# Fitting a minibinder to sigma factor SigS

An arginine on one of the target's helices offers a binder both a charged tip to pair with and a long stem to lean against. It belongs to RNA polymerase sigma factor SigS from the PVC group, and the sequence here may be just one domain of that protein.

Target: MNNFKYFFHNDRSSNSLGGSEEMNQALVDQLICCVHPAMRYIHFMCNDNNTQPTFSTRKTLIERVKDQYNEAAWEEFAGIYSRYIYAVIRNMNISQQDTEEIHQKVIIKLWEKLPGMKTDEIRRFRSYLAMLTKNEVKQFIRSRSRRQDIEKKAAGDASLSYLQSIRLPDIDTIAEKEWQIHLTHLAMKKIEPCFSKKTMEVFRLSLEGVAREEIARRTGIGLNSINTLKARVKSRFFAEIQQLREDLL

Starting minibinder, 89 residues: SLKEKYLERIREIERAGEEDLRKNGFSKENVKKVDKEFKKDKRELLKDMKKDGLSKEEAKELMIEFMEVQFAIMFKFWLERIMTMLKKI

Backbone model:
Amino acid sequence: MNNFKYFFHNDRSSNSLGGSEEMNQALVDQLICCVHPAMRYIHFMCNDNNTQPTFSTRKTLIERVKDQYNEAAWEEFAGIYSRYIYAVIRNMNISQQDTEEIHQKVIIKLWEKLPGMKTDEIRRFRSYLAMLTKNEVKQFIRSRSRRQDIEKKAAGDASLSYLQSIRLPDIDTIAEKEWQIHLTHLAMKKIEPCFSKKTMEVFRLSLEGVAREEIARRTGIGLNSINTLKARVKSRFFAEIQQLREDLL
Amino acid sequence: SLKEKYLERIREIERAGEEDLRKNGFSKENVKKVDKEFKKDKRELLKDMKKDGLSKEEAKELMIEFMEVQFAIMFKFWLERIMTMLKKI
Repeated sequence: MNNFKYFFHNDRSSNSLGGSEEMNQALVDQLICCVHPAMRYIHFMCNDNNTQPTFSTRKTLIERVKDQYNEAAWEEFAGIYSRYIYAVIRNMNISQQDTEEIHQKVIIKLWEKLPGMKTDEIRRFRSYLAMLTKNEVKQFIRSRSRRQDIEKKAAGDASLSYLQSIRLPDIDTIAEKEWQIHLTHLAMKKIEPCFSKKTMEVFRLSLEGVAREEIARRTGIGLNSINTLKARVKSRFFAEIQQLREDLL
Repeated sequence: SLKEKYLERIREIERAGEEDLRKNGFSKENVKKVDKEFKKDKRELLKDMKKDGLSKEEAKELMIEFMEVQFAIMFKFWLERIMTMLKKI
């Protein structure tokens, strides 16, 4: 089962306009999704066999993938963007099966277009990517709806109405939220090997609101060390988010 | 030119969003308000560009620029919220 949409679909953030505790819970839920063990299985589309994450700027990376024979650059590109594209499509209320088909079409189209991308398109790549993804979803829906209308007339069957009932949400909002989640995932992926599994568990339990005493009991870590370990992970995570912002935005 | 008129309008929206963050901060309520204002700005830009007769290609390029502004400002709001949350845990 793919938990991807379930973990990224946080309805509590839309219901919380109150004080800092409710704002913190929505953001904590977002971070918990990023450290959940099931999230590792989503990386299969990002080619996790590359063990050297790079901090190439968006401009530098895209210039390198213009050479379609540069397999290392393409693998780095896919590691950064392929999962994001999938998440955007999935959150547009598209079924998982159709999402996989559209995602493949987006990836192929990107591979075909990257060599000819102009400097201005590279500078605005995230927005270009969101627009391309939106257009592919719209095209998919229109094409399937036309085929279904023809088949319904010939067969008298209304069974394919799901595509006609899809209401596309605001893709700009989805694209921004999914990018935020994606950066969080990249940052956590980068810092996770820098800390022991127990240290990362301390951080995850702290995000879940577990009391310091209970965290010490569950992890076996001394109570006096809990705040220090949390601080180290928080500091490194923030630094990594800032670096990724500068490298990828 | 007509394209430059719309680029300047997008820059004004950018400056207004940055000033809003500086003055009013990054509460969840203000983030929602600013997000609604961007949606209104997008609708008005599209309507005005169609009325002015911009080509499809020009309108697409301008909307990509608007999306960059929207994404940059909403990211600044998100980053401030994450920083505040991390300080509390």

Every structure and every shift in binding described here comes from computation, and none has been checked by experiment.

That arginine is target R124. The binder's third helix runs from there past the target's acidic D172 and E176 to a hydrophobic stretch around F238 and L207, while its second helix supplies lysines to target D170 and D172. All replacements are in the binder. Each variant is built on, and compared with, the baseline, meaning the best design so far.

## Variant 1

Q: Is predicted binding impaired by K39R?

A: No, it's preserved. K39, on the binder's second helix, forms a salt bridge with target D170. Arginine keeps the charge but gives up the bridge and only grazes target T173. The binder also shifts: its L79 settles against target Q242, while its W78 loses a hydrogen bond to target Q30. These changes may cancel out. The starting design remains the baseline.

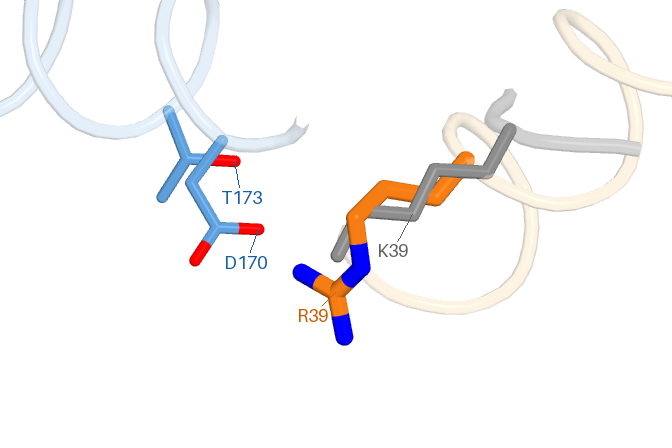
K39R near target D170 and T173, with the old side chain in gray, the new one in orange and target residues in blue. These views use one predicted model apiece and draw its polar contacts as dashes; the discussion ignores those that don't recur across predictions.

## Variant 2

Q: Is tighter or looser binding expected after R81M?

A: Neither, really. R81, on the third helix, rests against target M23 and L27, and methionine does the same. Those partners are hydrophobic, so the contact probably relies on arginine's carbon stem and has little use for its charge. The replacement is not kept.

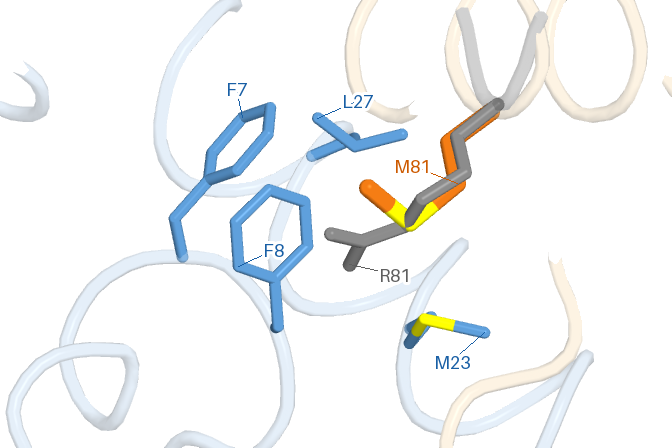
R81M with target F7, F8, M23 and L27.

## Variant 3

Q: Sort E80M into one of three bins: predicted stronger binder, weaker binder, or no change.

A: Weaker binder, by a wide margin. E80 lies on the third helix but makes no lasting contact with the target, and the variant cannot be placed reliably, so contacts don't explain the loss. One possibility is that the helix does better with a polar residue here than with more hydrophobic surface. E80 stays.

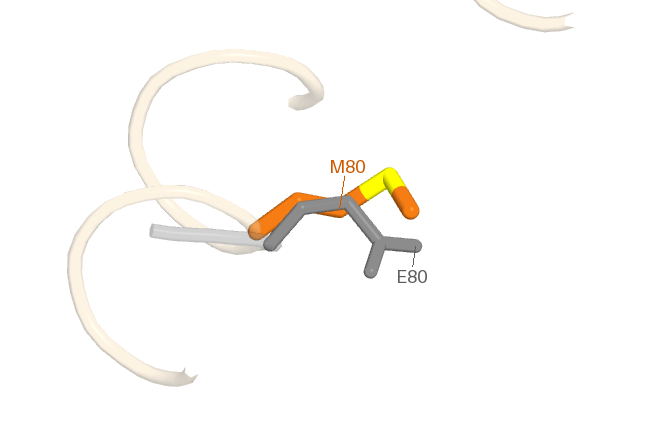
E80M, with the variant laid onto the earlier design's pose and no target residue close enough to draw.

## Variant 4

Q: Tell me whether the M85I variant is predicted to gain or lose affinity for the target.

A: Neither; predicted affinity is about the same. M85, late in the third helix, lies against target N24, V28, L31 and L207. The shorter, branched isoleucine meets target N24, L27 and V28 in a shifted pose, and binder I89 picks up target F203. Trading one largely hydrophobic patch for another seems to be an even exchange, and the baseline stands.

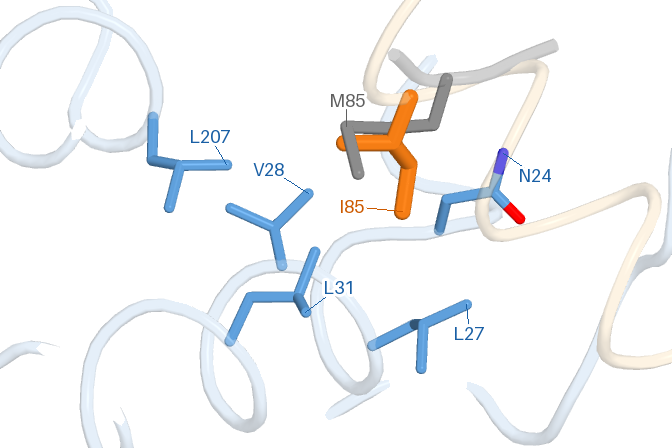
M85I among target N24, L27, V28, L31 and L207.

## Variant 5

Q: Is modelled binding impaired by F71M?

A: Yes, impaired. F71 sits midway along the third helix, its ring touching target R126 and S127 on one side and D172 and E176 on the other. With methionine, the binder's position becomes uncertain. A broad, rigid ring probably fills the space between these target segments better than a flexible chain does. F71 is retained.

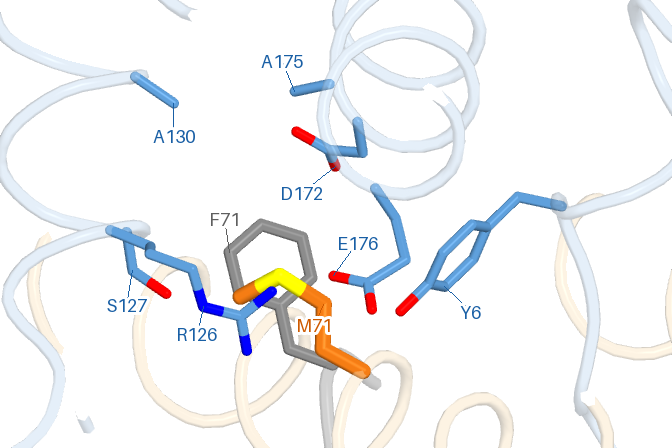
F71M with nearby target residues, including R126, S127, D172 and E176.

## Variant 6

Q: Tighter or looser predicted binding after W78N?

A: Much looser. W78, on the third helix, presses against target Q180 and I241 and hydrogen-bonds to target Q30. The asparagine variant finds no dependable placement. The first variant loses the Q30 bond at no evident cost, which suggests that tryptophan's large nonpolar surface is what matters, and a small amide cannot supply it. The replacement is dropped.

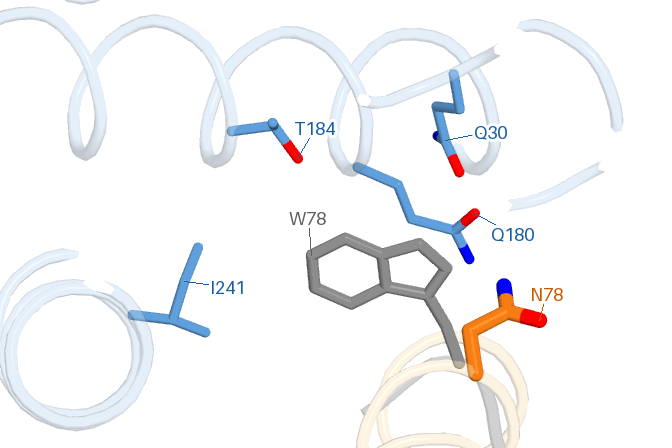
W78N, laid onto the earlier design's pose, with target Q30, Q180, T184 and I241.

## Variant 7

Q: Which bin does the prediction put E68L in: stronger binder, weaker binder, or no change?

A: Weaker binder, and greatly so. E68, on the third helix, leans on target R124 and hydrogen-bonds to target S127, with one bond involving backbone. Leucine's side chain can accept no hydrogen bonds, and the variant has no well-defined pose. The glutamate likely pins this part of the helix, helped by the positive charge of the target's nearby arginines. It stays.

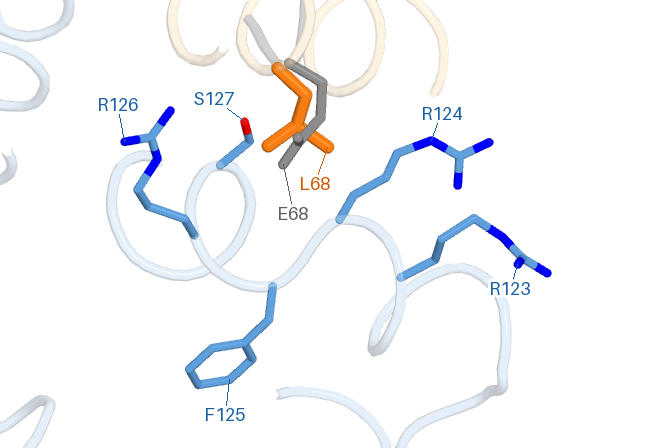
E68L, laid onto the earlier design's pose, beside target R123 through S127.

## Variant 8

Q: Tell me whether the variant with K60E, M67L and E68M is expected to gain or lose affinity.

A: It is expected to lose a great deal. In the baseline's third helix, K60 only brushes target M131 and N135, M67 rests on target D172, and E68 holds target S127. The variant cannot be positioned with confidence. Losing E68's hydrogen bonds is a plausible cause, given the leucine result, but the effects of the three replacements cannot be separated. None is kept.

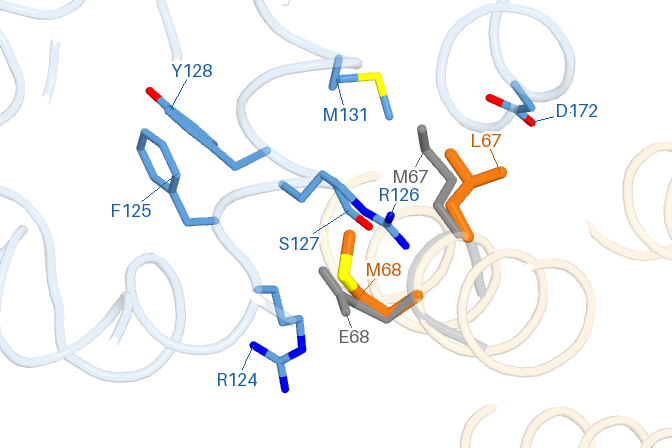
E68M and M67L, laid onto the earlier design's pose, with target residues including R124, S127, M131 and D172.

## Variant 9

Q: Is predicted binding impaired by K28R, M74A and M83F together?

A: Yes, impaired. K28, on the second helix, hardly reaches target M23. On the third helix, M74 lies against target E176 and M83 against target F238. The variant's pose is too uncertain to read contacts from. Alanine may leave a gap, or phenylalanine may crowd F238, but no single replacement can be blamed. The baseline is unchanged.

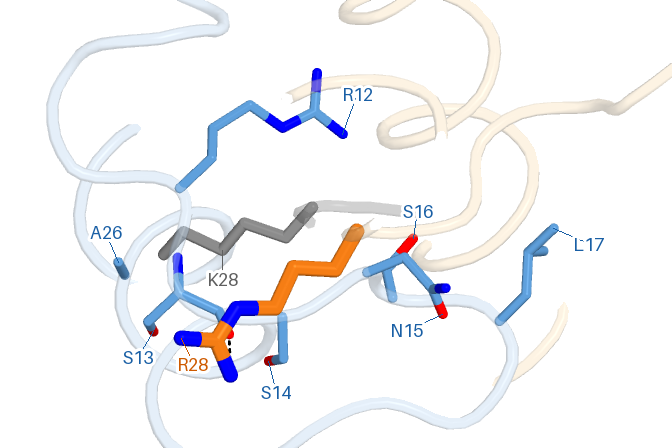
K28R near target R12 through L17 and A26.

## Variant 10

Q: Does the model give tighter or looser binding after F26T, M67L and Q70Y?

A: Far tighter. Binder position 26 is in a loop and has no consistent target contact as either residue. On the third helix, L67 rests on target D172, as the methionine does. Q70 only skims D172, whereas Y70 lies against it and hydrogen-bonds to target T173. Binder D35 and K39 also gain hydrogen bonds to T173, and binder K76 is no longer close to the like-charged target R245.

Tyrosine offers a ring for packing and a hydroxyl for bonding, so the firmer hold on D172 and T173 is an appealing explanation, though no variant tests it alone. All three replacements enter the new baseline.

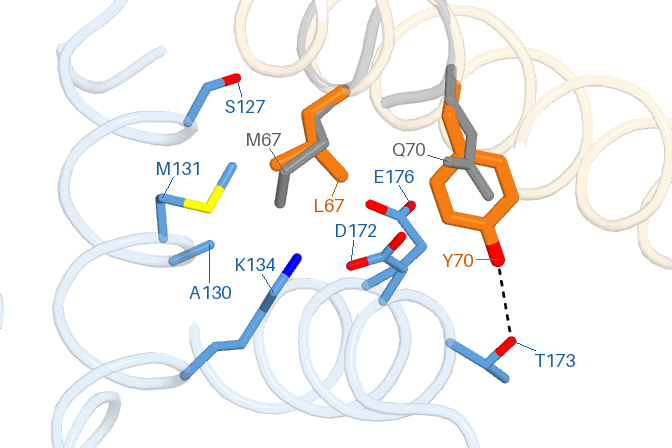
M67L and Q70Y with target residues including S127, D172, T173 and E176.

## Variant 11

Q: Sort the combination of F71V, K76D and K87F by its predicted effect: stronger binder, weaker binder, or no change.

A: A much weaker binder. In the baseline's third helix, F71 nestles among target R126, S127, A130, A175 and E176, while K76 and K87 only graze target R245 and K234, respectively. The variant binds in a different pose, with V71 on target K134 and V137, D76 in a salt bridge with target K134, and F87 on target I62. Losing the ring at 71 may be what unseats it, consistent with F71M, but the other replacements could contribute. All are discarded.

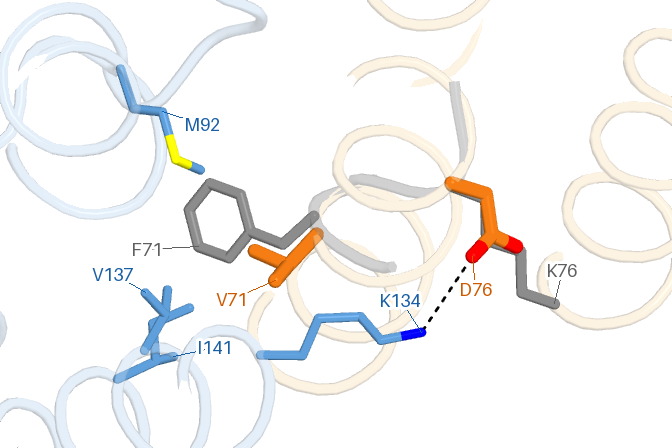
F71V and K76D, with the old binder laid onto the new pose, near target M92, K134, V137 and I141.

## Variant 12

Q: Tell me whether M85I, made on the present baseline, gains or loses computed affinity.

A: Neither; computed affinity is essentially unchanged. Here M85 rests on target L207, while isoleucine meets target N24, L27 and V28 instead. This end of the helix appears to have alternative surfaces of similar value within reach. Methionine remains.

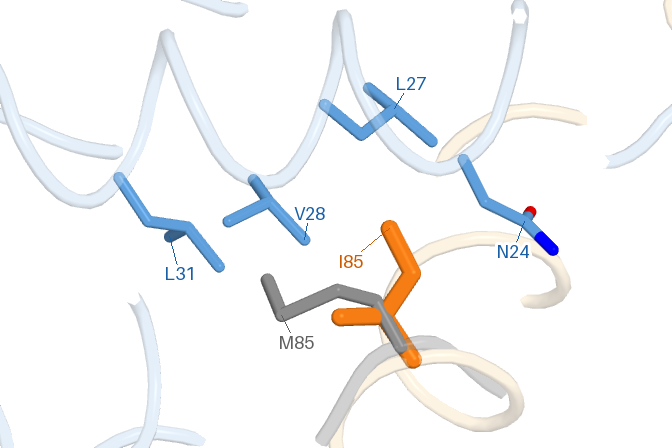
M85I, with the old binder laid onto the new pose, beside target N24, L27, V28 and L31.

## Variant 13

Q: Is predicted binding impaired by F75Y?

A: Not at all; it's enhanced. F75, on the third helix, lies against target W179, L183 and R245 and makes a backbone hydrogen bond with target E176. Tyrosine keeps only the contacts with L183 and R245. Elsewhere, binder L86 regains a contact with target F237, while binder K39 loses its packing on target D170 and its hydrogen bond to T173.

A more polar ring may suit a spot next to arginine, but the hydroxyl shows no hydrogen bond of its own, and the contacts don't clearly account for the gain. Y75 joins the baseline.

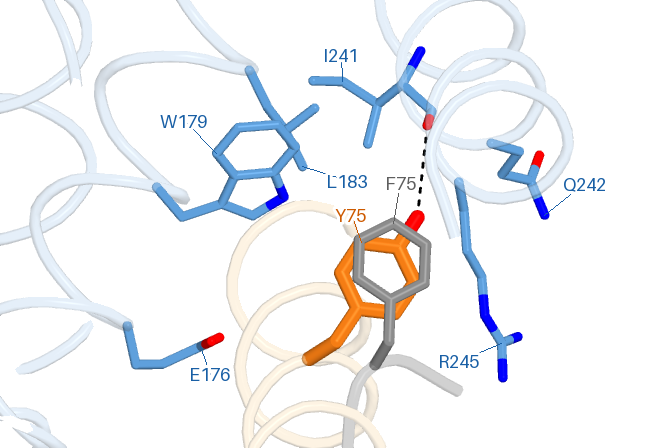
F75Y with target residues including E176, W179, L183 and R245.

## Variant 14

Q: Tighter or looser modelled binding after I64L, R81V and I82M?

A: Looser. All three lie on the third helix. I64 touches target R124 and Y128, and leucine adds target S127 and M131, including a backbone hydrogen bond with S127. R81 has no stable partner in this baseline, whereas valine meets target M23. I82 sits on target F238, but methionine moves over to target F237.

Leaving F238 might be costly, or valine might suit the helix poorly, but neither idea is tested separately. A richer set of contacts is no guarantee of a better design, and the baseline stands.

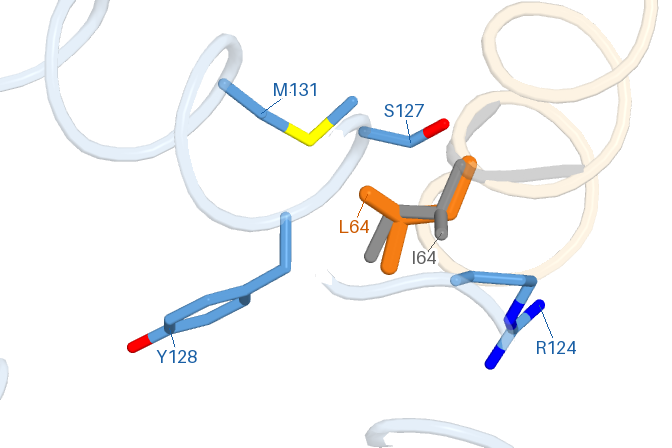
I64L with target R124, S127, Y128 and M131.

## Variant 15

Q: With Y75 in place, which predicted bin suits M85I: stronger binder, weaker binder, or no change?

A: No change. M85 again rests on target L207, and isoleucine exchanges that for target L27, V28 and L31. The result is similar in every background tried, which suggests that either hydrophobic side chain will serve. M85 is kept.

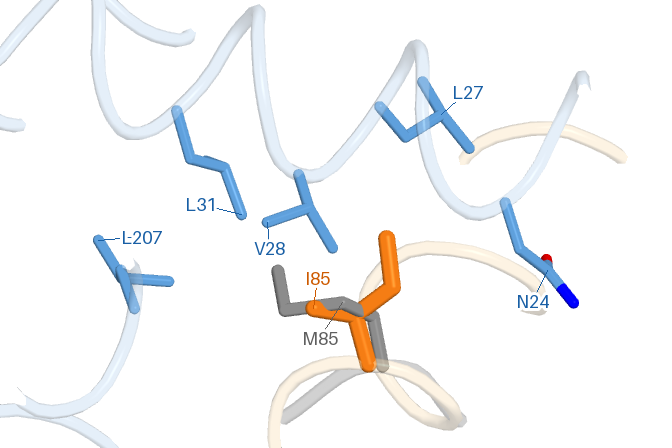
M85I among target N24, L27, V28, L31 and L207.

## The resulting design

The best design overall is variant 13, which carries F26T, M67L, Q70Y and F75Y. It is predicted to bind far better than the starting design, and its interface is modelled with confidence.

Final sequence: SLKEKYLERIREIERAGEEDLRKNGTSKENVKKVDKEFKKDKRELLKDMKKDGLSKEEAKELMIEFLEVYFAIMYKFWLERIMTMLKKI

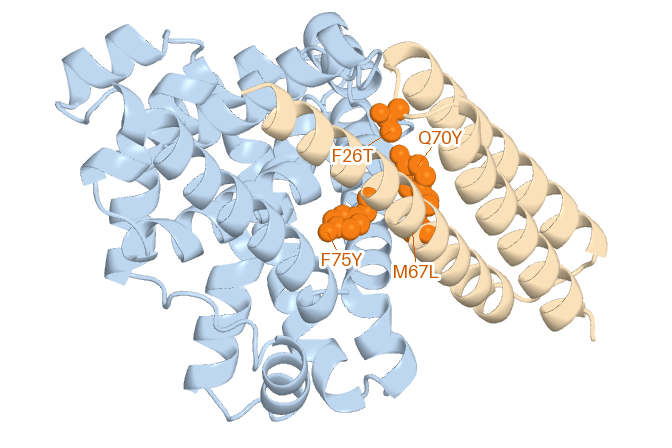
The whole final complex, with the target in pale blue, the binder in pale orange and side chains that differ from the start as orange spheres.

## What this target wants

The predictions favor a long helix that matches each region it crosses. At the basic end, they favor glutamate at binder position 68, hydrogen-bonded to target S127, accompanied by binder E65 and I64 against target R124. In the middle, they favor aromatic side chains: F71 between the target's R126 and E176 segments, Y75 on target L183 and R245, and W78 on target Q180, L183 and I241. Binder Y70, introduced together with L67 and T26, engages target D172 and T173, while binder D35, K39 and K42 add polar contacts along the same stretch.

At the far end, hydrophobic binder residues L79, I82, M83 and L86 gather around target F238, and M85 and I89 cover target L207. There is some freedom, since isoleucine at 85, arginine at 39 and methionine at 81 each leave predicted binding about the same.

The predictions argue against a hydrophobic side chain at binder position 68, against giving up the rings at 71 or 78, and against methionine in place of E80, even though that glutamate makes no lasting contact with the target.